# A minibinder against a GPW/gp25 family protein

The binder covers one face of a helix, and the strand beside it, on a GPW/gp25 family protein from Enterobacterales. This surface is largely hydrophobic in the middle, with arginines near one end of the helix and an aspartate near the other. The binder has 77 residues and meets the target with its second and third helices.

Target sequence: MSRNTGGALSETAHIRQSVQDILSTPTGTRVMLPEYGSDLQALVDAPDDRLTQIRAVMATAVALDSWEPRITVQAVSVARTAAGRLSIDLAATDTETGKIIALEGLTV

Starting binder: NEERKKRREEALEEFEELSAEFKEEFDKKGFPKELYELFYKLPDYLRDNIDKFTLTAIENIYNTFIQAVEKYNEDEQ

Predicted complex (target, then binder):
Amino acid sequence: MSRNTGGALSETAHIRQSVQDILSTPTGTRVMLPEYGSDLQALVDAPDDRLTQIRAVMATAVALDSWEPRITVQAVSVARTAAGRLSIDLAATDTETGKIIALEGLTV
Amino acid sequence: NEERKKRREEALEEFEELSAEFKEEFDKKGFPKELYELFYKLPDYLRDNIDKFTLTAIENIYNTFIQAVEKYNEDEQ
């Protein structure tokens, strides 16, 4: 049950939800908008090497700059968790405020 | 209509200038050949999808790629 204090999530919390959705939605999943999402799911099963990590950084940056206009991505760091999933930390500029926000622990 | 066409032409012109600067910087860094194919296709992808990106976003995408490769190349693994 969501906590309904004030009746609204912060803008950062809304942005985080959207970012997580974009990164977790494989492209081609939405019938009406097949380009929506990212290719990160395909990289989860790829070898754990430098090329895959760079591809994951690029897939993240391209997907978010394509589909989340409230931020402009500044930096992306990708690592694998102990379970083999991708953990993504990013720094982005909020396009309305100009301030840097950090979204950490995004998991694909 | 004619204003939209002019704006698109101006955006593409600025995109090509930015992409040329990016390619020059990429060449100076000496990236691995596997990344070169990805990096070579990136401007074509962005051009085909220019409507989805601002020039600021494109610049950030290019810088993000360079930073990621520099970080991982420094590890020399």

Every structure and outcome here comes from computational prediction, with nothing measured in an assay. In each round, a script makes one or more swaps in the running best, which is at first the starting binder. Swaps always refer to binder residues.

## The hydrophobic centre and the Arg50 end of the target helix

Round 1 makes p.Phe65Gln, and predicted affinity falls sharply. Phe65, on binder helix 3, rests against target Ile54 and Met58, whereas the glutamine variant cannot be placed reliably on the target. A polar amide is probably a poor substitute for an aromatic ring against these greasy side chains.

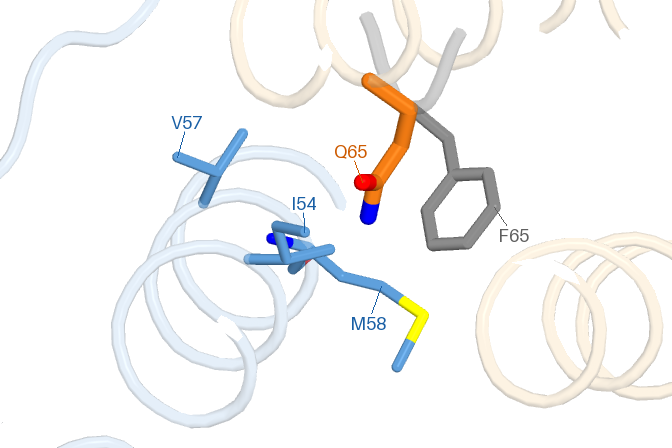
The p.Phe65Gln swap beside target Ile54, Val57 and Met58, with the old side chain gray, the new one orange and target residues blue. These views use one predicted model apiece and draw its polar contacts as dashes; only those that persist from model to model count as bonds in the text.

Round 2 tries p.Glu76Ser, and the modelled interaction gets much weaker. Glu76, near the end of binder helix 3, only grazes target Arg50, yet the serine variant has no dependable binding pose. So faint a contact does not explain so large a loss.

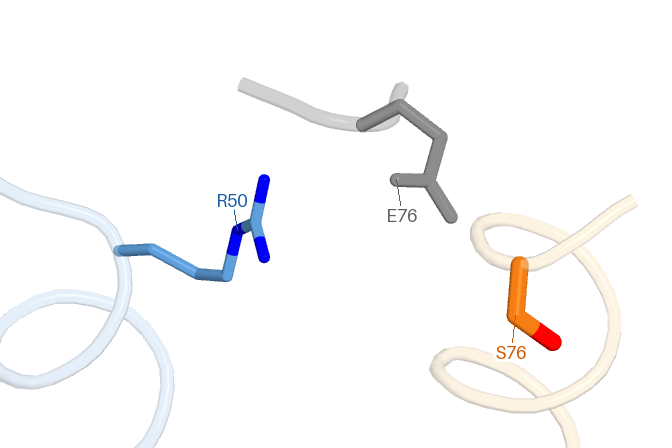
The p.Glu76Ser swap near target Arg50, with the variant laid onto the earlier design's pose.

In round 3, p.Glu34Lys/p.Glu76Gln gives a far poorer predicted binder. Glu34, on binder helix 2, lies against target Leu51 beforehand, and no convincing complex emerges afterwards. A positive charge may be unwelcome near the target's arginines, but the two swaps cannot be judged separately.

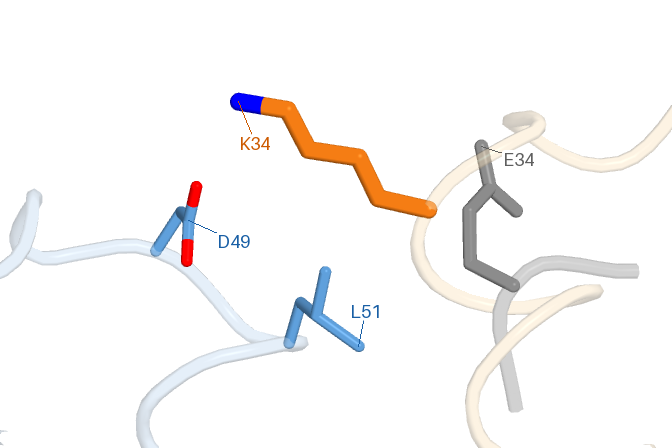
The p.Glu34Lys swap with target Asp49 and Leu51.

Round 4 brings p.Phe65Tyr/p.Glu76Trp, and predicted affinity is much lower. The binder's placement becomes uncertain. Tyrosine keeps the ring that meets target Ile54 and Met58 but adds a hydroxyl that may be costly to bury. The bulky tryptophan could also be responsible.

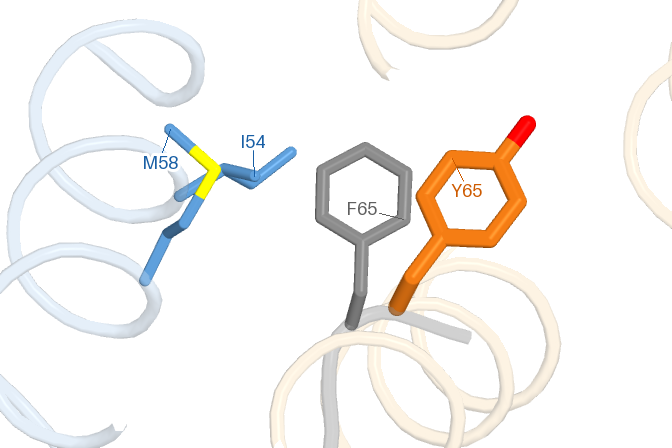
The p.Phe65Tyr swap with target Ile54 and Met58.

## The target strand and the tip of binder helix 3

With p.Glu16Asp/p.Glu34Asp/p.Thr64Ile in round 5, predicted affinity rises. Binder Thr64 only brushes the region where the target's helix and strand meet, while Ile64 settles against target Ala61, Val73, Gln74 and Ala75. Binder position 16 makes no lasting contact, and Asp34 still touches target Leu51. Elsewhere, binder Ala68 gains contact with target Ile54, and binder Tyr72 loses its hydrogen bond to the backbone of target Val78. The larger, nonpolar isoleucine is a plausible contributor, though it is not tested alone. All three swaps enter the running best.

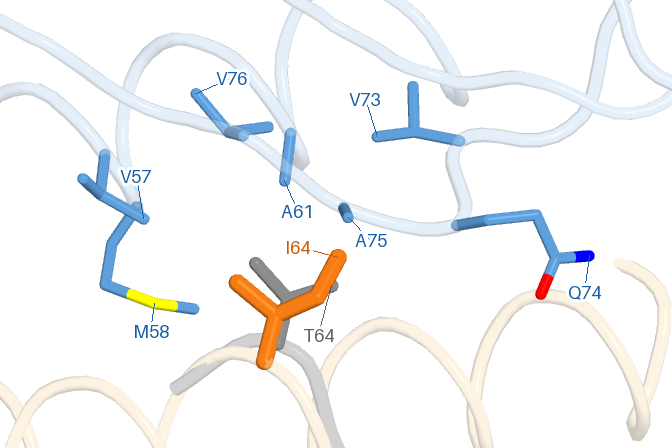
The p.Thr64Ile swap among target residues including Ala61, Val73, Gln74 and Ala75.

Round 6 tests p.Asp75Gly, and predicted affinity is about level. Binder Asp75 forms a salt bridge with target Arg50 that glycine cannot make, and other contacts lapse too, including a hydrogen bond from binder Tyr45 to target Ser66. The bridge appears dispensable, perhaps because water competes for both charges. The running best keeps Asp75.

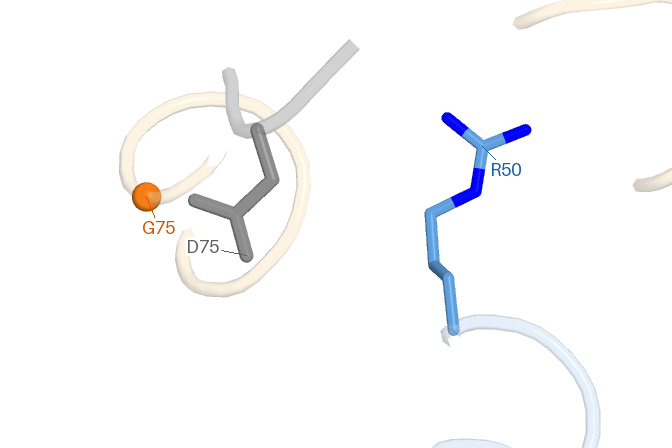
The p.Asp75Gly swap with target Arg50.

Round 7 makes p.Glu76Asn, and the modelled interaction gets stronger. Glu76 has no persistent contact in the running best, whereas Asn76 leans on target Arg50. Binder Asp34 trades its contact with target Leu51 for a salt bridge to that arginine, binder Lys71 hydrogen-bonds to target Ser77, and binder Tyr72 reaches target Val57. Serine also removes the charge in round 2, so asparagine's particular shape or the changed background may be what matters. The swap is carried forward.

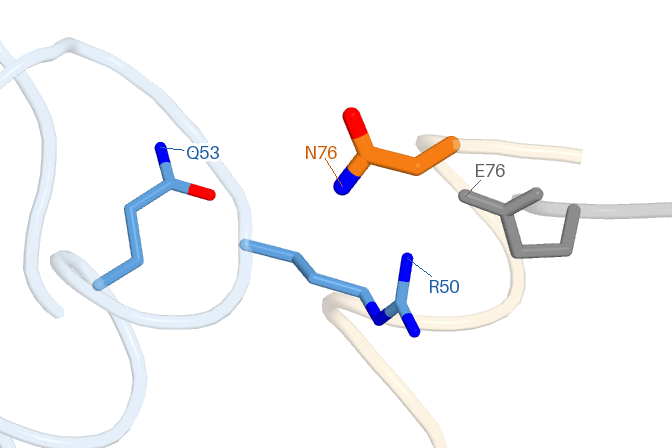
The p.Glu76Asn swap near target Arg50 and Gln53, with the old binder laid onto the new pose.

## Around target Ile54 and Arg55

In round 8, p.Phe65Trp sends predicted affinity far lower. The phenylalanine's fit against target Ile54 and Met58 gives way to a complex that cannot be modelled with confidence. Tryptophan is aromatic but larger, so, taken with the glutamine and tyrosine variants, this suggests a site selective for both size and nonpolar character.

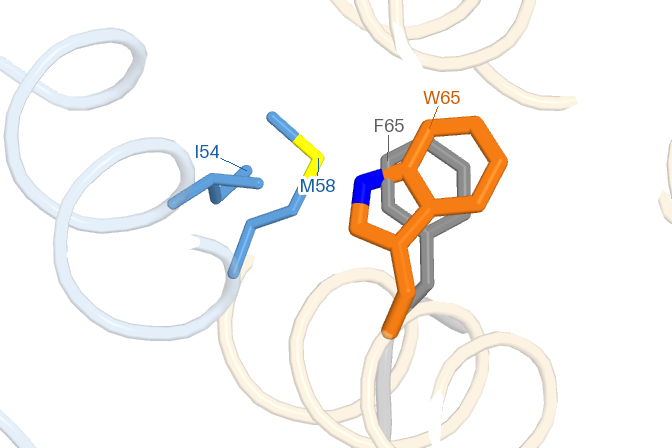
The p.Phe65Trp swap with target Ile54 and Met58.

Round 9 applies p.Gln67Lys/p.Tyr72Ile, yielding a much poorer predicted binder. Binder Ile72 still meets target Arg50, Gln53 and Ile54, but lacks the tyrosine's contact with target Val57 and its hydrogen bond to the Val78 backbone, present again in the running best. Binder Lys67 merely skims target Gln74, where glutamine has no stable contact. Helix 2 gains some packing while helix 3 sheds further contacts. Losing tyrosine's reach and hydroxyl is a likely cause, though the lysine may share the blame.

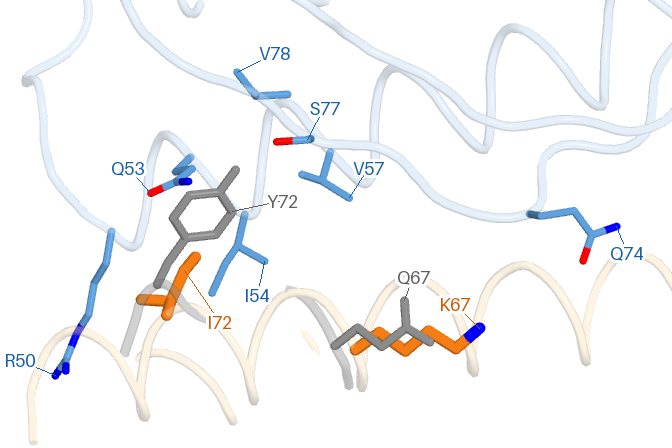
The p.Gln67Lys/p.Tyr72Ile swaps with target Arg50, Gln53, Ile54, Val57, Gln74, Ser77 and Val78.

After p.Leu35Tyr/p.Lys52Ala in round 10, the modelled interaction is far weaker. In the running best, binder Leu35 sits against target Ile54, and binder Lys52 lightly touches target Glu35, Asp65, Ser66 and Trp67. The variant finds no reliable position. Tyrosine may crowd the leucine's space, although trimming the lysine could matter too.

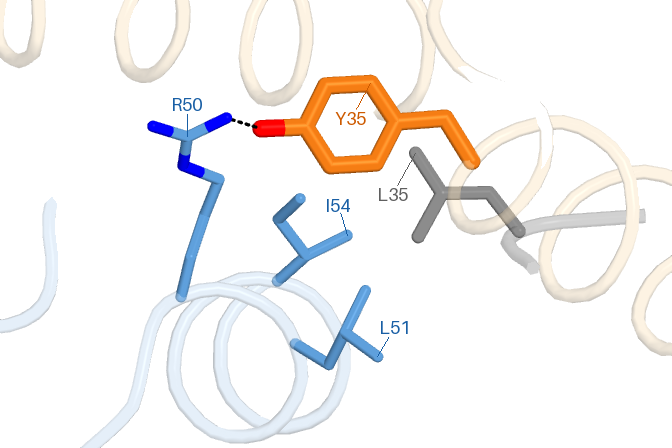
The p.Leu35Tyr swap with target Arg50, Leu51 and Ile54.

Round 11 introduces p.Ala68Pro, and predicted affinity falls steeply. Binder Ala68 nestles against target Ile54 and Val57, but the proline variant has no trustworthy pose. Proline lacks the backbone hydrogen needed for helical hydrogen bonding, so it probably distorts helix 3 just where it crosses the target.

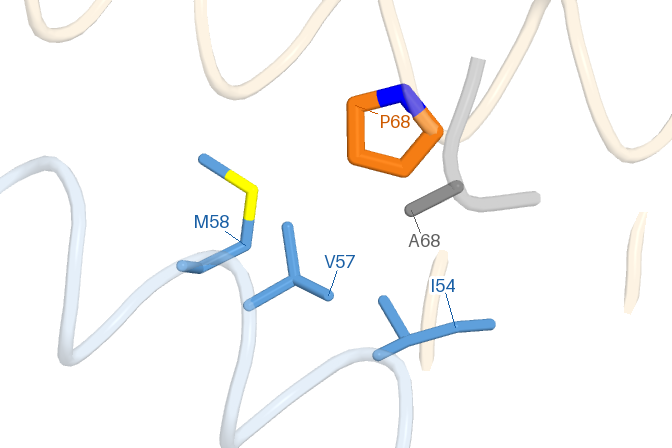
The p.Ala68Pro swap near target Ile54, Val57 and Met58, with the variant laid onto the earlier design's pose.

Round 12 tries p.Ile64Ser/p.Tyr72Ser, and predicted affinity is far lower. Binder Ile64 and Tyr72 each touch both the target's helix and its strand, and without them the docking is unresolved. Small, polar serines presumably leave those surfaces uncovered, though each swap's share is unknown.

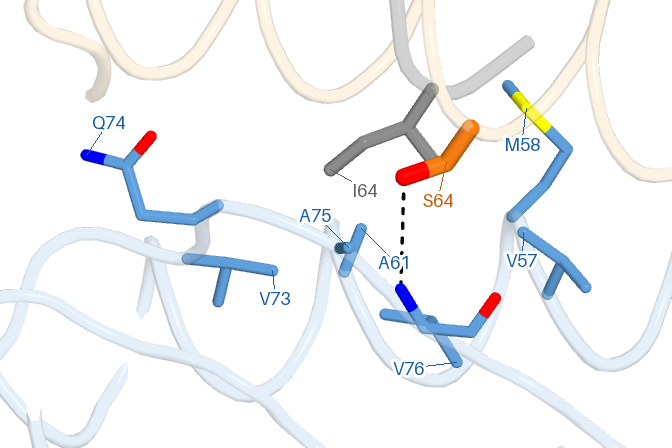
The p.Ile64Ser swap among target residues including Ala61, Val73, Gln74 and Ala75.

In round 13, p.Leu38Glu leaves predicted affinity essentially unchanged. Binder Leu38 lies against target Leu51 and Arg55, while glutamate forms a salt bridge with that arginine. Meanwhile, binder Lys71 and Tyr72 lose their hydrogen bonds to the target strand, and Tyr72 leaves target Val57. The gain and losses may cancel, and the running best retains leucine.

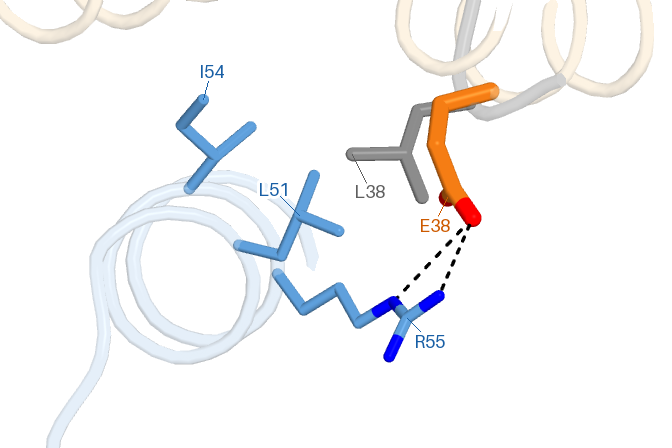
The p.Leu38Glu swap with target Leu51, Ile54 and Arg55.

## Along binder helix 3, between target Asp65 and Arg50

Round 14 makes p.Ala11Lys/p.Ile61Phe, giving a better predicted binder. Binder Ile61 touches target Val62, and Phe61 extends this to target Ala61 and Asp65. Position 11, on binder helix 1, has no lasting contact either way. Binder Leu38 and Leu42 gain packing, Phe53, Ile64 and Tyr72 lose some, and Lys41 comes near the similarly charged target Arg55. The broader ring may cover the target helix better, but its effect is not isolated. Both swaps are kept.

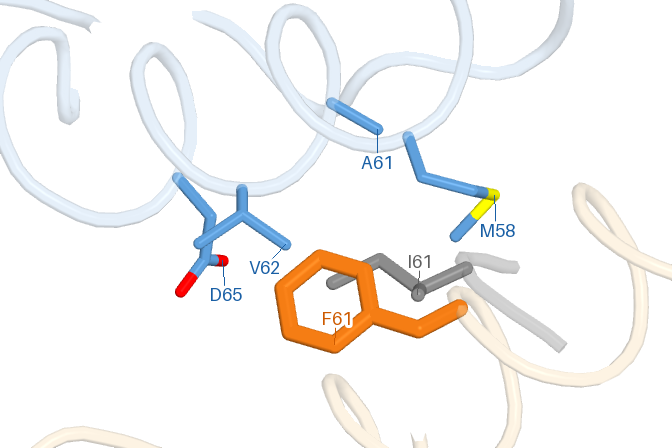
The p.Ile61Phe swap with target Met58, Ala61, Val62 and Asp65.

With p.Asp34Ser/p.Ala57Gly/p.Tyr72Asn in round 15, the modelled interaction gets much weaker. No credible arrangement of the two proteins remains. The binder gives up the charge that pairs with target Arg50 and the tyrosine that spans from target Ile54 to Val78, while glycine may loosen helix 3 near target Asp65. Any of these could contribute.

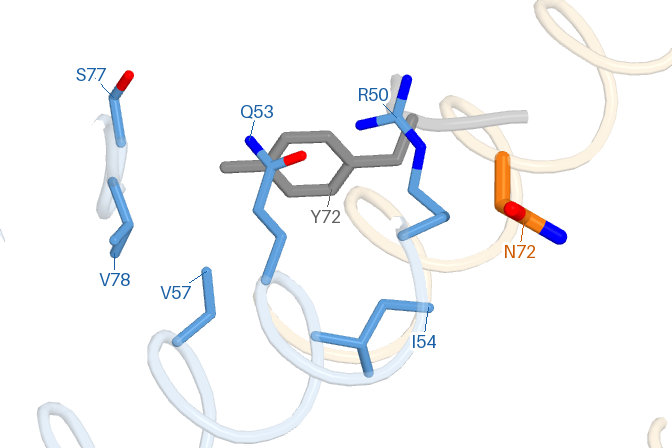
The p.Tyr72Asn swap with target Arg50, Gln53, Ile54, Val57, Ser77 and Val78.

Round 16 tests p.Val69Ala, and predicted affinity is higher. Binder Val69 presses against target Ile54, which alanine hardly reaches. Binder Asp34 and Leu35 now meet target Leu51, and binder Lys41 is no longer close to target Arg55, although binder Leu42 and Tyr45 lose contact with target Met58 and Val62, respectively. The smaller side chain may let the helices settle differently. Ala69 joins the running best.

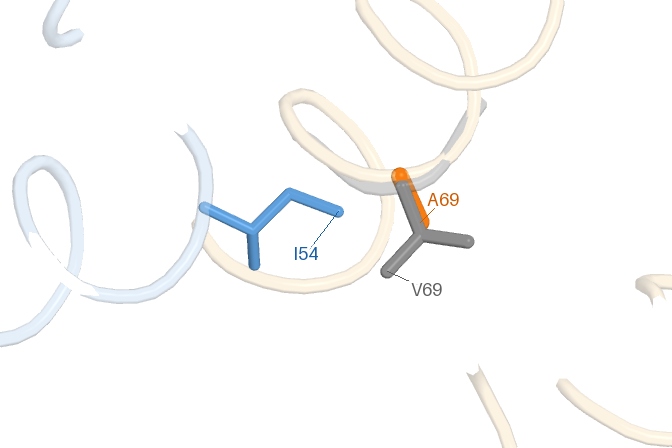
The p.Val69Ala swap with target Ile54.

Round 17 brings p.Lys5Glu/p.Ala57Ser, and predicted affinity rises. Binder Ala57 scarcely touches target Asp65, whereas serine hydrogen-bonds to it. Binder position 5 stays off the interface. Binder Lys41 returns near target Arg55, and binder Ile64 loses a contact with target Met58. A small hydroxyl plausibly suits the aspartate, though the charge reversal on helix 1 could also play a part. Both swaps are carried forward.

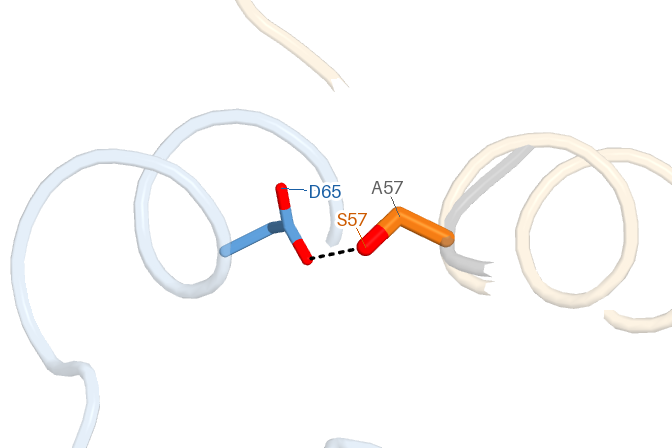
The p.Ala57Ser swap with target Asp65.

## The whole interface

The design from round 17 is the best overall, a far better predicted binder than the start, with a confidently modelled interface. It carries p.Lys5Glu/p.Ala11Lys/p.Glu16Asp/p.Glu34Asp/p.Ala57Ser/p.Ile61Phe/p.Thr64Ile/p.Val69Ala/p.Glu76Asn.

Final binder: NEEREKRREEKLEEFDELSAEFKEEFDKKGFPKDLYELFYKLPDYLRDNIDKFTLTSIENFYNIFIQAAEKYNEDNQ

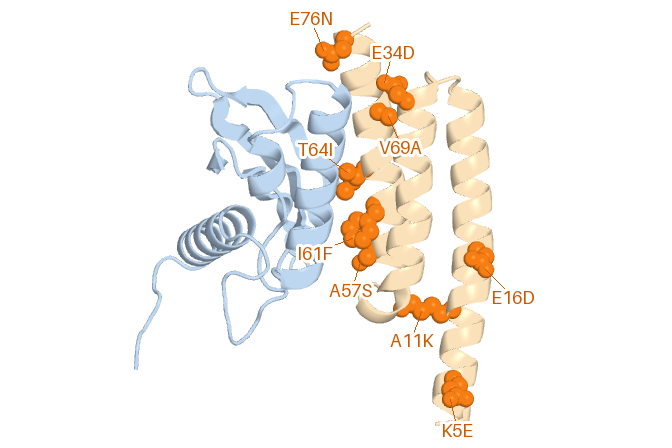
The final complex, with the target pale blue, the binder pale orange and side chains that differ from the start as orange spheres.

The predictions favor an intact binder helix 3 that lays closely fitted nonpolar side chains along the target helix. Binder Phe65 covers target Ile54 and Met58, with small alanines at binder positions 68 and 69. Binder Ile64 and Tyr72 reach across to the strand, and Phe61 covers target Ala61 and Val62, although the evidence for these three comes from combined swaps. On binder helix 2, Leu35 and Leu38 flank target Leu51 and Ile54, and position 38 also tolerates glutamate.

At the ends of the site, the predictions favor short polar side chains: binder Asp34 and Asn76 beside target Arg50, and binder Ser57 beside target Asp65. A salt bridge gained or lost need not change predicted affinity. The clearest things to avoid in the binder are glutamine or tryptophan at 65, proline at 68 and serine at 76. Combined swaps also argue against shrinking Ile64 or Tyr72, enlarging Leu35, or removing the negative charge at 34.